Substitutions in a minibinder against NsrR

The target was the HTH-type transcriptional regulator NsrR from Pseudomonadota.

Target sequence: MRLTLHTDYALRLLMLLAAEPGRRHTIEEIAARYAIARNHLTKVALRLSQAGFVRSLRGRHGGLELARPPAAINLGAVVRATEDNFALVECFDAARNGCVITAACGLKGPLQEALTAFLATLDRYSLEDLVKARPAGRALRRVLAATQPGNA

Starting binder sequence: SAEVERVLQSAMDRLAAVDDKDLEAQLRIWRTYARGIKRAKREYLENGGDDQALIDLMQNMIEMGEYLIDEYEAEIEAERNQ

In silico complex, binder last:
């Protein structure tokens, strides 16, 4: 199973905003730091805005910021907001399903349980867990610091 | 709401079809998007809608659209003045 690039970029955006909370982040800066196409990043920002995770400030010194504290941003909620659907196989997507055995297929139930377990695992974590003083959070902050202008 | 999601999905679909370097095309998409969410919010309120969380979300989406419009306008102007 593979999360979309859209979800990957959403998580990267949120981690940056959480790791550097006192700093304003423009679309131009974020796109450059992550080497992401501008239009992908704007789609991500808009989806996260709709989900209530990100907001913007207009003006010369404006940018993107978290709309909630990192502890209130649930990872399972982020993934649900940024994945269009979880059609692991054709029969999960009724609009696109060409599988001739759908009505009798025993595979759909187990795959739904696996998807539920996957999301339930992510539901135990917040954005704060990713960026705070755990080994992974410290590593993230070091990598991000190396991408700041003037830290070459 | 269904109208907000439709407007959002339309913008997403249109952005997937344009070149990342075509800032003018992207700006037109964001302007259409912002107008669409503003219309959806207005209609919701005119029909007696009173869910404050939904109203706040629509406002946040409008403000994100306007921020993106500002970003694109500034970049286009900067390229013209090079």
């Amino acid at each position: 199973m593979r999360l979309t690039l859209h979800t990957d970029y959403a998580l990267r955006l949120l981690m940056l905003l959480a790791a550097e909370p006192g700093r304003r982040h423009t679309i131009e800066e974020i796109a450059a730091r992550y080497a992401i196409a501008r239009n992908h990043l704007t789609k991500v920002a808009l989806r996260l805005s709709q989900a209530g995770f990100v907001r913007s400030l207009r003006g010369r010194h404006g940018g993107l910021e978290l709309a909630r504290p990192p502890a209130a941003i649930n990872l399972g909620a982020v993934v649900r907001a940024t994945e269009d659907n979880f059609a692991l196989v054709e029969c999960f997507d009724a609009a696109r399903n060409g599988c001739v055995i759908t009505a009798a297929c025993g595979l759909k139930g187990p795959l739904q349980e696996a998807l539920t377990a996957f999301l339930a695992t992510l539901d135990r974590y917040s954005l704060e867990d990713l960026v705070k003083a755990r080994p992974a959070g410290r590593a993230l902050r070091r990598v991000l610091a190396a991408t700041q202008p003037g830290n070459a | 709401s269904a109208e907000v999601e439709r407007v959002l999905q339309s913008a997403m679909d249109r952005l997937a079809a344009v070149d990342d370097k075509d800032l003018e095309a992207q700006l037109r998409i964001w302007r259409t998007y912002a107008r669409g969410i503003k219309r959806a919010k207005r209609e919701y309120l005119e029909n007696g809608g009173d869910d404050q969380a939904l109203i706040d979300l629509m406002q946040n989406m409008i403000e994100m659209g306007e921020y993106l419009i500002d970003e694109y306008e500034a970049e286009i102007e900067a390229e013209r003045n090079q």

All structures here were computed, so every effect on binding is a prediction, not a measurement.

Trial 1 changed Asp70 to Glu in the starting design, which served as the first reference. On binder helix 3, Asp70 had formed a salt bridge with target Arg58. Carrying Glu70, the binder formed a predicted interaction that about matched that of the reference, and the substitution was not kept. Glutamate lay against target Arg58 and hydrogen bonded to the Gly59 backbone, apparently an even trade for the salt bridge.

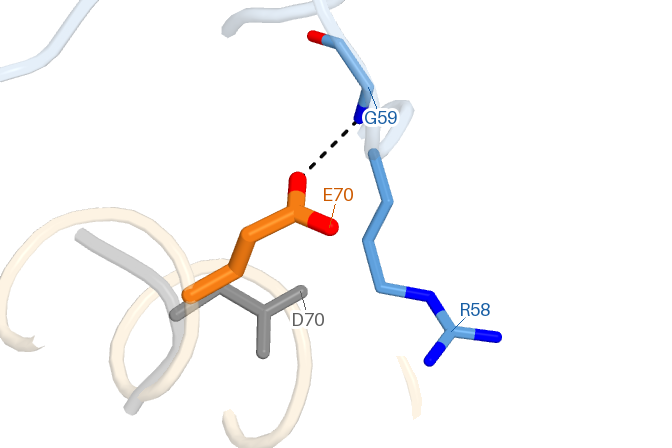
Binder Asp70 to Glu, with the old side chain in gray, the new one in orange, and target Arg58 and Gly59 in blue. Here and below, any dashes link polar atoms that lie close in one sampled model; the discussion ignores those that don't recur across predictions.

Trial 2 changed Tyr67 to Phe on binder helix 3. The tyrosine had nestled among target Ile27, Ser56, Arg58, Gly63 and Leu64 and hydrogen bonded to the Ile27 backbone. The predicted outcome for binding was a decline, so Tyr67 stayed. Phenylalanine kept most of the packing but lost the Arg58 contact and, lacking a hydroxyl, the hydrogen bond. Binder Glu71 bonded to that backbone instead, seemingly without making up the loss.

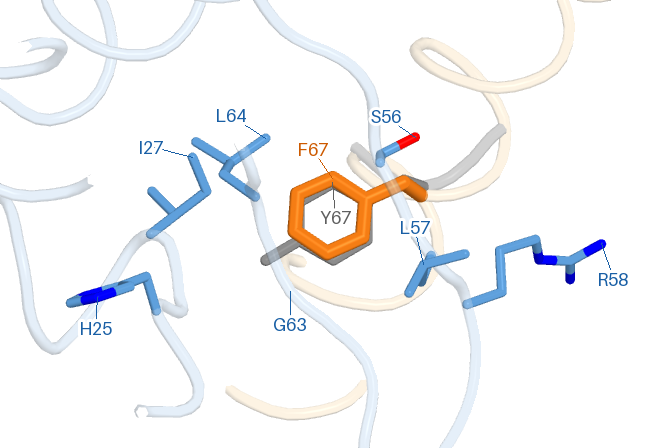
Binder Tyr67 to Phe, with target residues including Ile27, Ser56, Arg58 and Leu64.

Trial 3 changed Asp20 to Ile in a binder loop. The aspartate had touched target Ala37 and Asn39 and hydrogen bonded to the backbone of Arg38 and Asn39. In a word, predicted binding was worse, and Asp20 was retained. Isoleucine preserved the local packing, but its side chain could not accept hydrogen bonds, the likely cause of the decline. Binder Leu68 also lost contact with target Ile27.

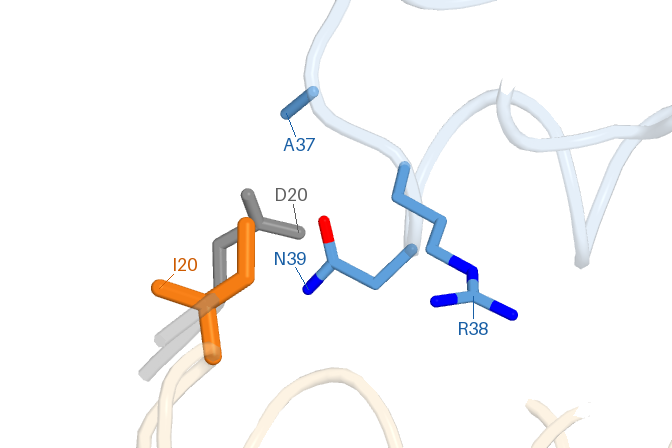
Binder Asp20 to Ile, with target Ala37, Arg38 and Asn39.

Trial 4 changed Val18 to Glu in the same binder loop, where valine had only grazed target Asn39. Carrying Glu18, the modeled complex appeared about as stable as the reference, which stood. Glutamate was just as peripheral, which probably explained the tolerance. Elsewhere, binder Leu68 gained contact with target Leu46.

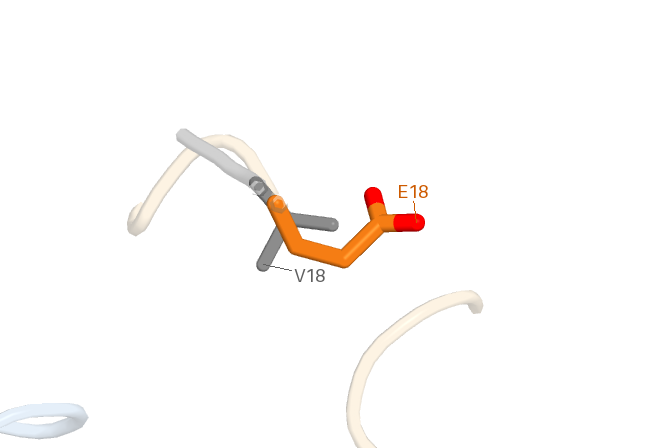
Binder Val18 to Glu, with no target residue near enough to draw.

Trial 5 changed binder Asp20 to Leu, again replacing the side chain bonded to the backbone of target Arg38 and Asn39. When introduced, leucine was predicted to impair binding, and it was dropped. It touched only target Asn39, while binder Leu68 shifted from target Ile27 to Leu46. Both hydrophobic replacements had lost the backbone hydrogen bonds, suggesting that this site needed an acceptor.

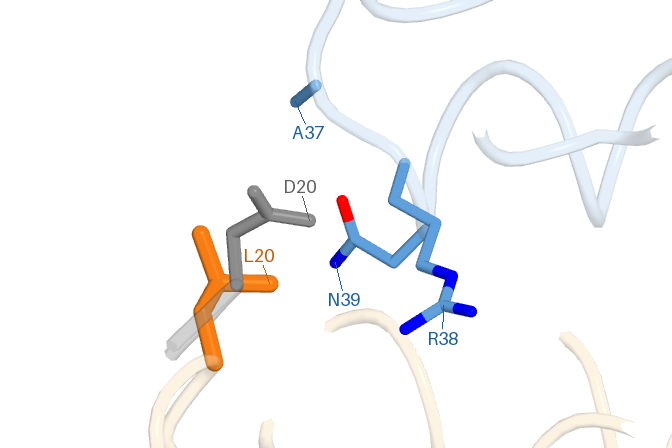
Binder Asp20 to Leu, with target Ala37, Arg38 and Asn39.

Trial 6 changed Met12 to Glu on binder helix 1, where methionine had rested against target Lys43 and Arg47. With Glu12, the computed interaction roughly equaled that of the reference, so Met12 remained. Glutamate still touched target Lys43 and formed a salt bridge with Arg47, which also gained a hydrogen bond from binder Gln9. Charge pairing seemed to be worth about as much as the packing it replaced.

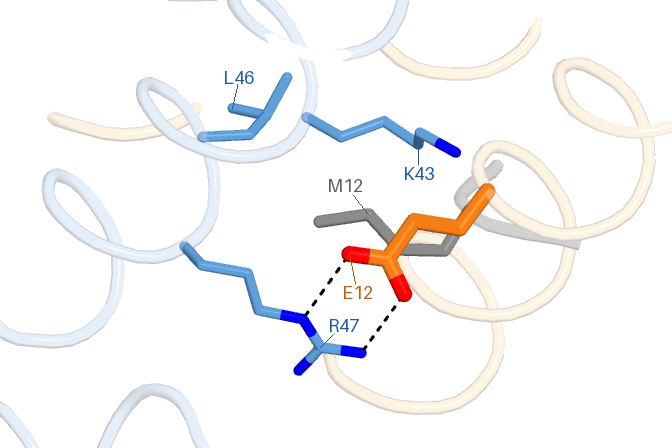
Binder Met12 to Glu, with target Lys43, Leu46 and Arg47.

Trial 7 changed binder Tyr67 to Gln, replacing the ring that lay among target Ile27, Ser56, Arg58, Gly63 and Leu64. The predicted outcome was a steep decline, and the substitution was rejected. The binder could not be placed reliably, so no new contacts could be assigned. A flexible polar side chain was presumably a poor stand-in for the broad aromatic surface.

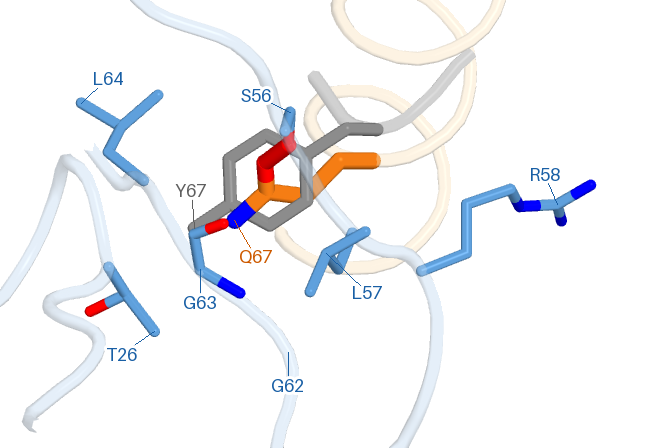
Binder Tyr67 to Gln, with target residues including Ser56, Arg58, Gly63 and Leu64.

Trial 8 changed binder Tyr67 to Leu at that same site beside target Ile27 and Leu64. Summed up briefly, predicted binding was far worse, and tyrosine stayed. Again the model gave no dependable placement. Since phenylalanine had cost less, the site seemed to favor a flat ring over hydrophobicity alone.

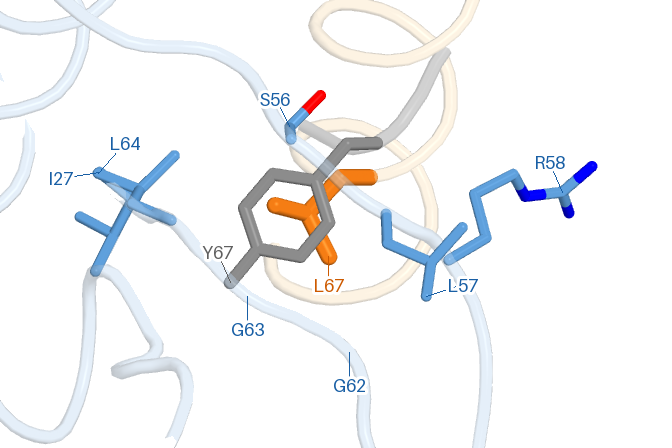
Binder Tyr67 to Leu, with target residues including Ile27, Ser56, Arg58 and Leu64.

Trial 9 changed Glu75 to Ala on binder helix 3, where the glutamate had sat close to target Glu28. Carrying Ala75, the modeled complex appeared far more stable, and this variant became the reference. Alanine only brushed target Arg38, while binder Glu71 gained packing against target Ile27. With so little contact from alanine itself, the gain most likely came from relieving repulsion between negative charges.

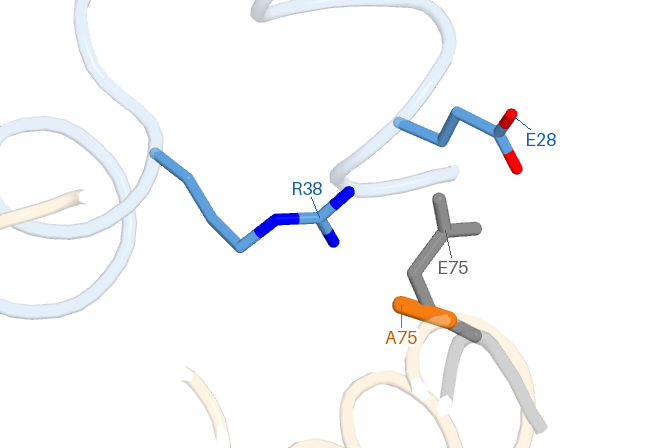
Binder Glu75 to Ala, with target Glu28 and Arg38.

Trial 10 changed Leu23 to Trp on binder helix 2, where leucine had made only glancing contact with target Arg38. In this binder, tryptophan was predicted to weaken binding, and it was not kept. The larger side chain made no more contact than leucine had, and the contacts did not explain the decline.

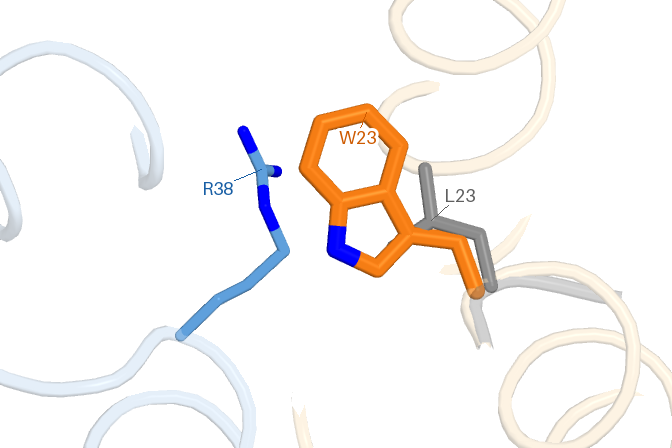
Binder Leu23 to Trp, with target Arg38.

Trial 11 repeated Tyr67 to Leu, now in the binder carrying Ala75. Tyrosine had still been bonded to the target Ile27 backbone, with the same neighbors as before. With Leu67, the predicted interaction was far weaker than that of the reference, which was retained. Leucine reached target Ser56, Gly63 and Leu64, but not Ile27 or Arg58, and binder Met64 and Glu71 adjusted their contacts. The shorter side chain probably could not span the site.

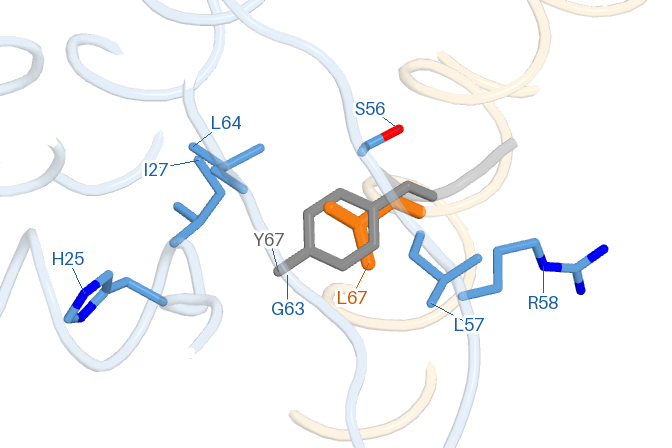
Binder Tyr67 to Leu, with target residues including His25, Ile27, Ser56 and Arg58.

Trial 12 changed Glu66 to Trp on binder helix 3. The glutamate had leaned on target Arg58 and formed a salt bridge with it. The predicted outcome was essentially no change, so Glu66 stayed. Tryptophan gave up the salt bridge but remained against the arginine, where its broad ring may have compensated.

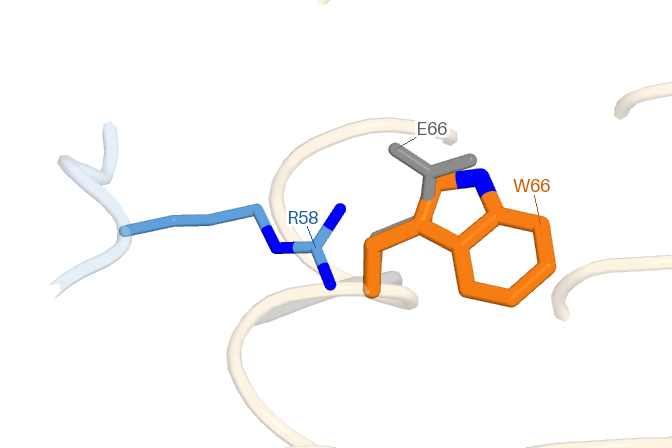
Binder Glu66 to Trp, with target Arg58.

Trial 13 changed Leu57 to Met on binder helix 3, where leucine had contacted target Gln50. In a word, predicted binding was better, and Met57 joined Ala75 in the reference. Methionine met the same glutamine, and binder Asp20 gained a hydrogen bond to the target Arg38 backbone relative to the preceding reference. The flexible, unbranched chain may have fitted more easily, though the local contacts showed no clear cause.

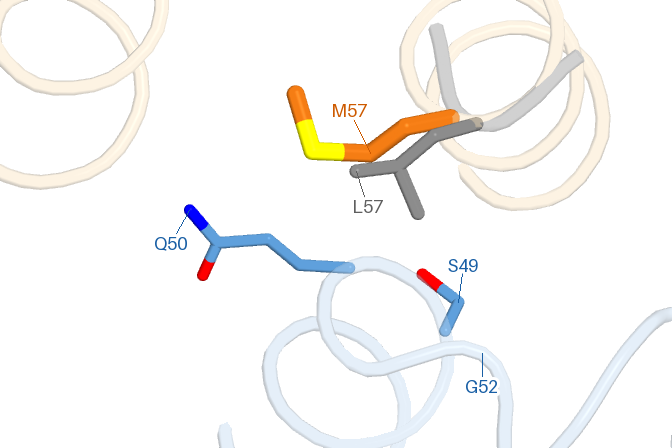
Binder Leu57 to Met, with target Ser49, Gln50 and Gly52.

Trial 14 repeated Met12 to Glu in the updated binder, where methionine had touched target Lys43, Leu46 and Arg47. With Glu12, the modeled complex appeared about as stable as the reference, and Met12 was kept. Glutamate held on to target Lys43, lost Leu46 and formed a salt bridge with Arg47, again suggesting a balanced exchange.

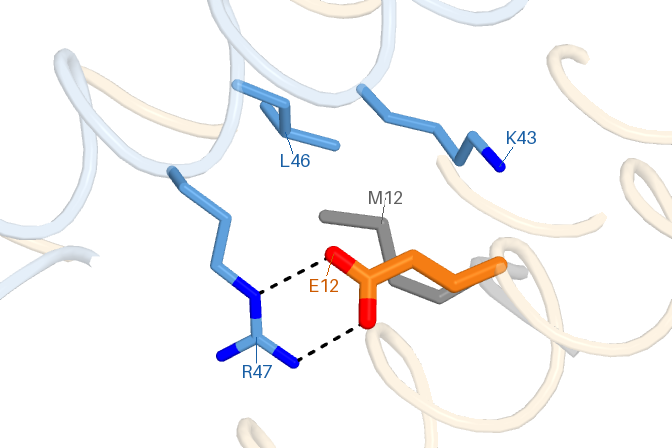
Binder Met12 to Glu, with target Lys43, Leu46 and Arg47.

Trial 15 changed binder Ala75 to Tyr, where alanine had scarcely reached target Arg38. When introduced, tyrosine had no appreciable effect on predicted binding, so Ala75 remained. It packed against target Glu28 and Arg38 and hydrogen bonded to the Glu28 backbone. However, binder Glu71 lost its hold on target Ile27, and binder Met64 lost target Leu46. That such different neutral residues fared alike suggested that removing the negative charge had mattered most.

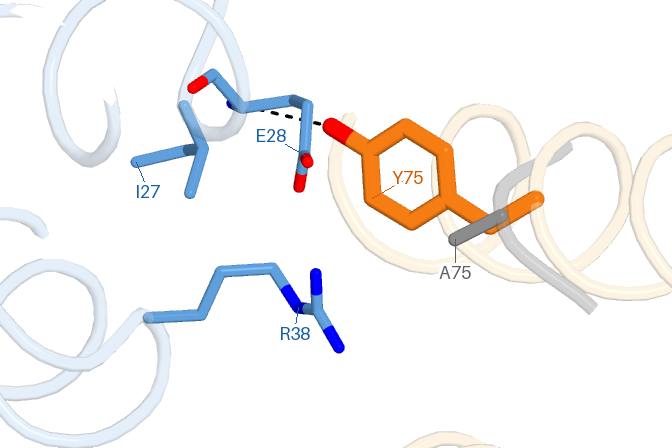
Binder Ala75 to Tyr, with target Ile27, Glu28 and Arg38.

Trial 16 changed Trp30 to Leu on binder helix 2, where tryptophan had lain against target Thr42 and Leu46. Carrying Leu30, the binder formed a stronger predicted interaction and became the reference. Leucine kept those contacts. Binder Leu15 gained packing against target Thr42 and a backbone hydrogen bond to target Asn39, which binder Gln26 now also touched. The smaller side chain may have let its neighbors settle closer. This apparently outweighed the loss of hydrogen bonds from binder Glu5 to target Gln50 and from binder Tyr67 to target Ile27, and of packing between binder Met64 and target Leu46.

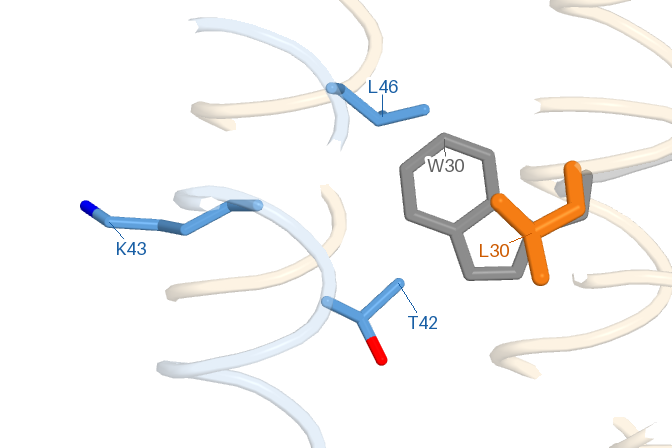
Binder Trp30 to Leu, with target Thr42, Lys43 and Leu46.

The best design overall combined Trp30 to Leu, Leu57 to Met and Glu75 to Ala. It was predicted to bind far better than the start, and its interface was modeled with confidence.

Final binder sequence: SAEVERVLQSAMDRLAAVDDKDLEAQLRILRTYARGIKRAKREYLENGGDDQALIDMMQNMIEMGEYLIDEYEAAIEAERNQ

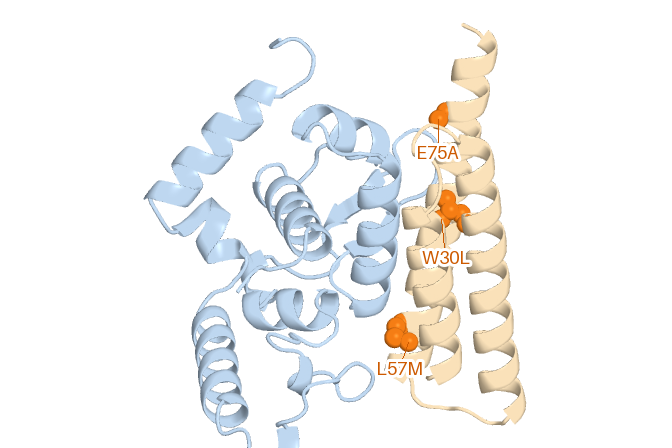
The final complex, with the target in pale blue, the binder in pale orange and the side chains that differ from the start as orange spheres.

Against this target, the predictions favored tyrosine at binder position 67, its ring set against target Ser56, Arg58, Gly63 and Leu64. The ring seemed to matter more than its hydrogen bond, which the final model lacked. They also favored aspartate at binder position 20, accepting hydrogen bonds from the backbone of target Arg38 and Asn39. Leucine was preferred to tryptophan at binder position 30, methionine to leucine at 57, and a neutral residue to glutamate at 75. Binder Leu8, Leu15, Asn60, Met64, Leu68, Glu71 and Tyr72 supplied much of the remaining modeled interface but were never varied.

The predictions disfavored nonaromatic residues at binder position 67, hydrophobic ones at 20, tryptophan at 23, and a negative charge at 75 facing target Glu28. Binder positions 12, 18, 66 and 70 tolerated the substitutions tried but gained nothing, so a new contact or salt bridge did not by itself mean better predicted binding.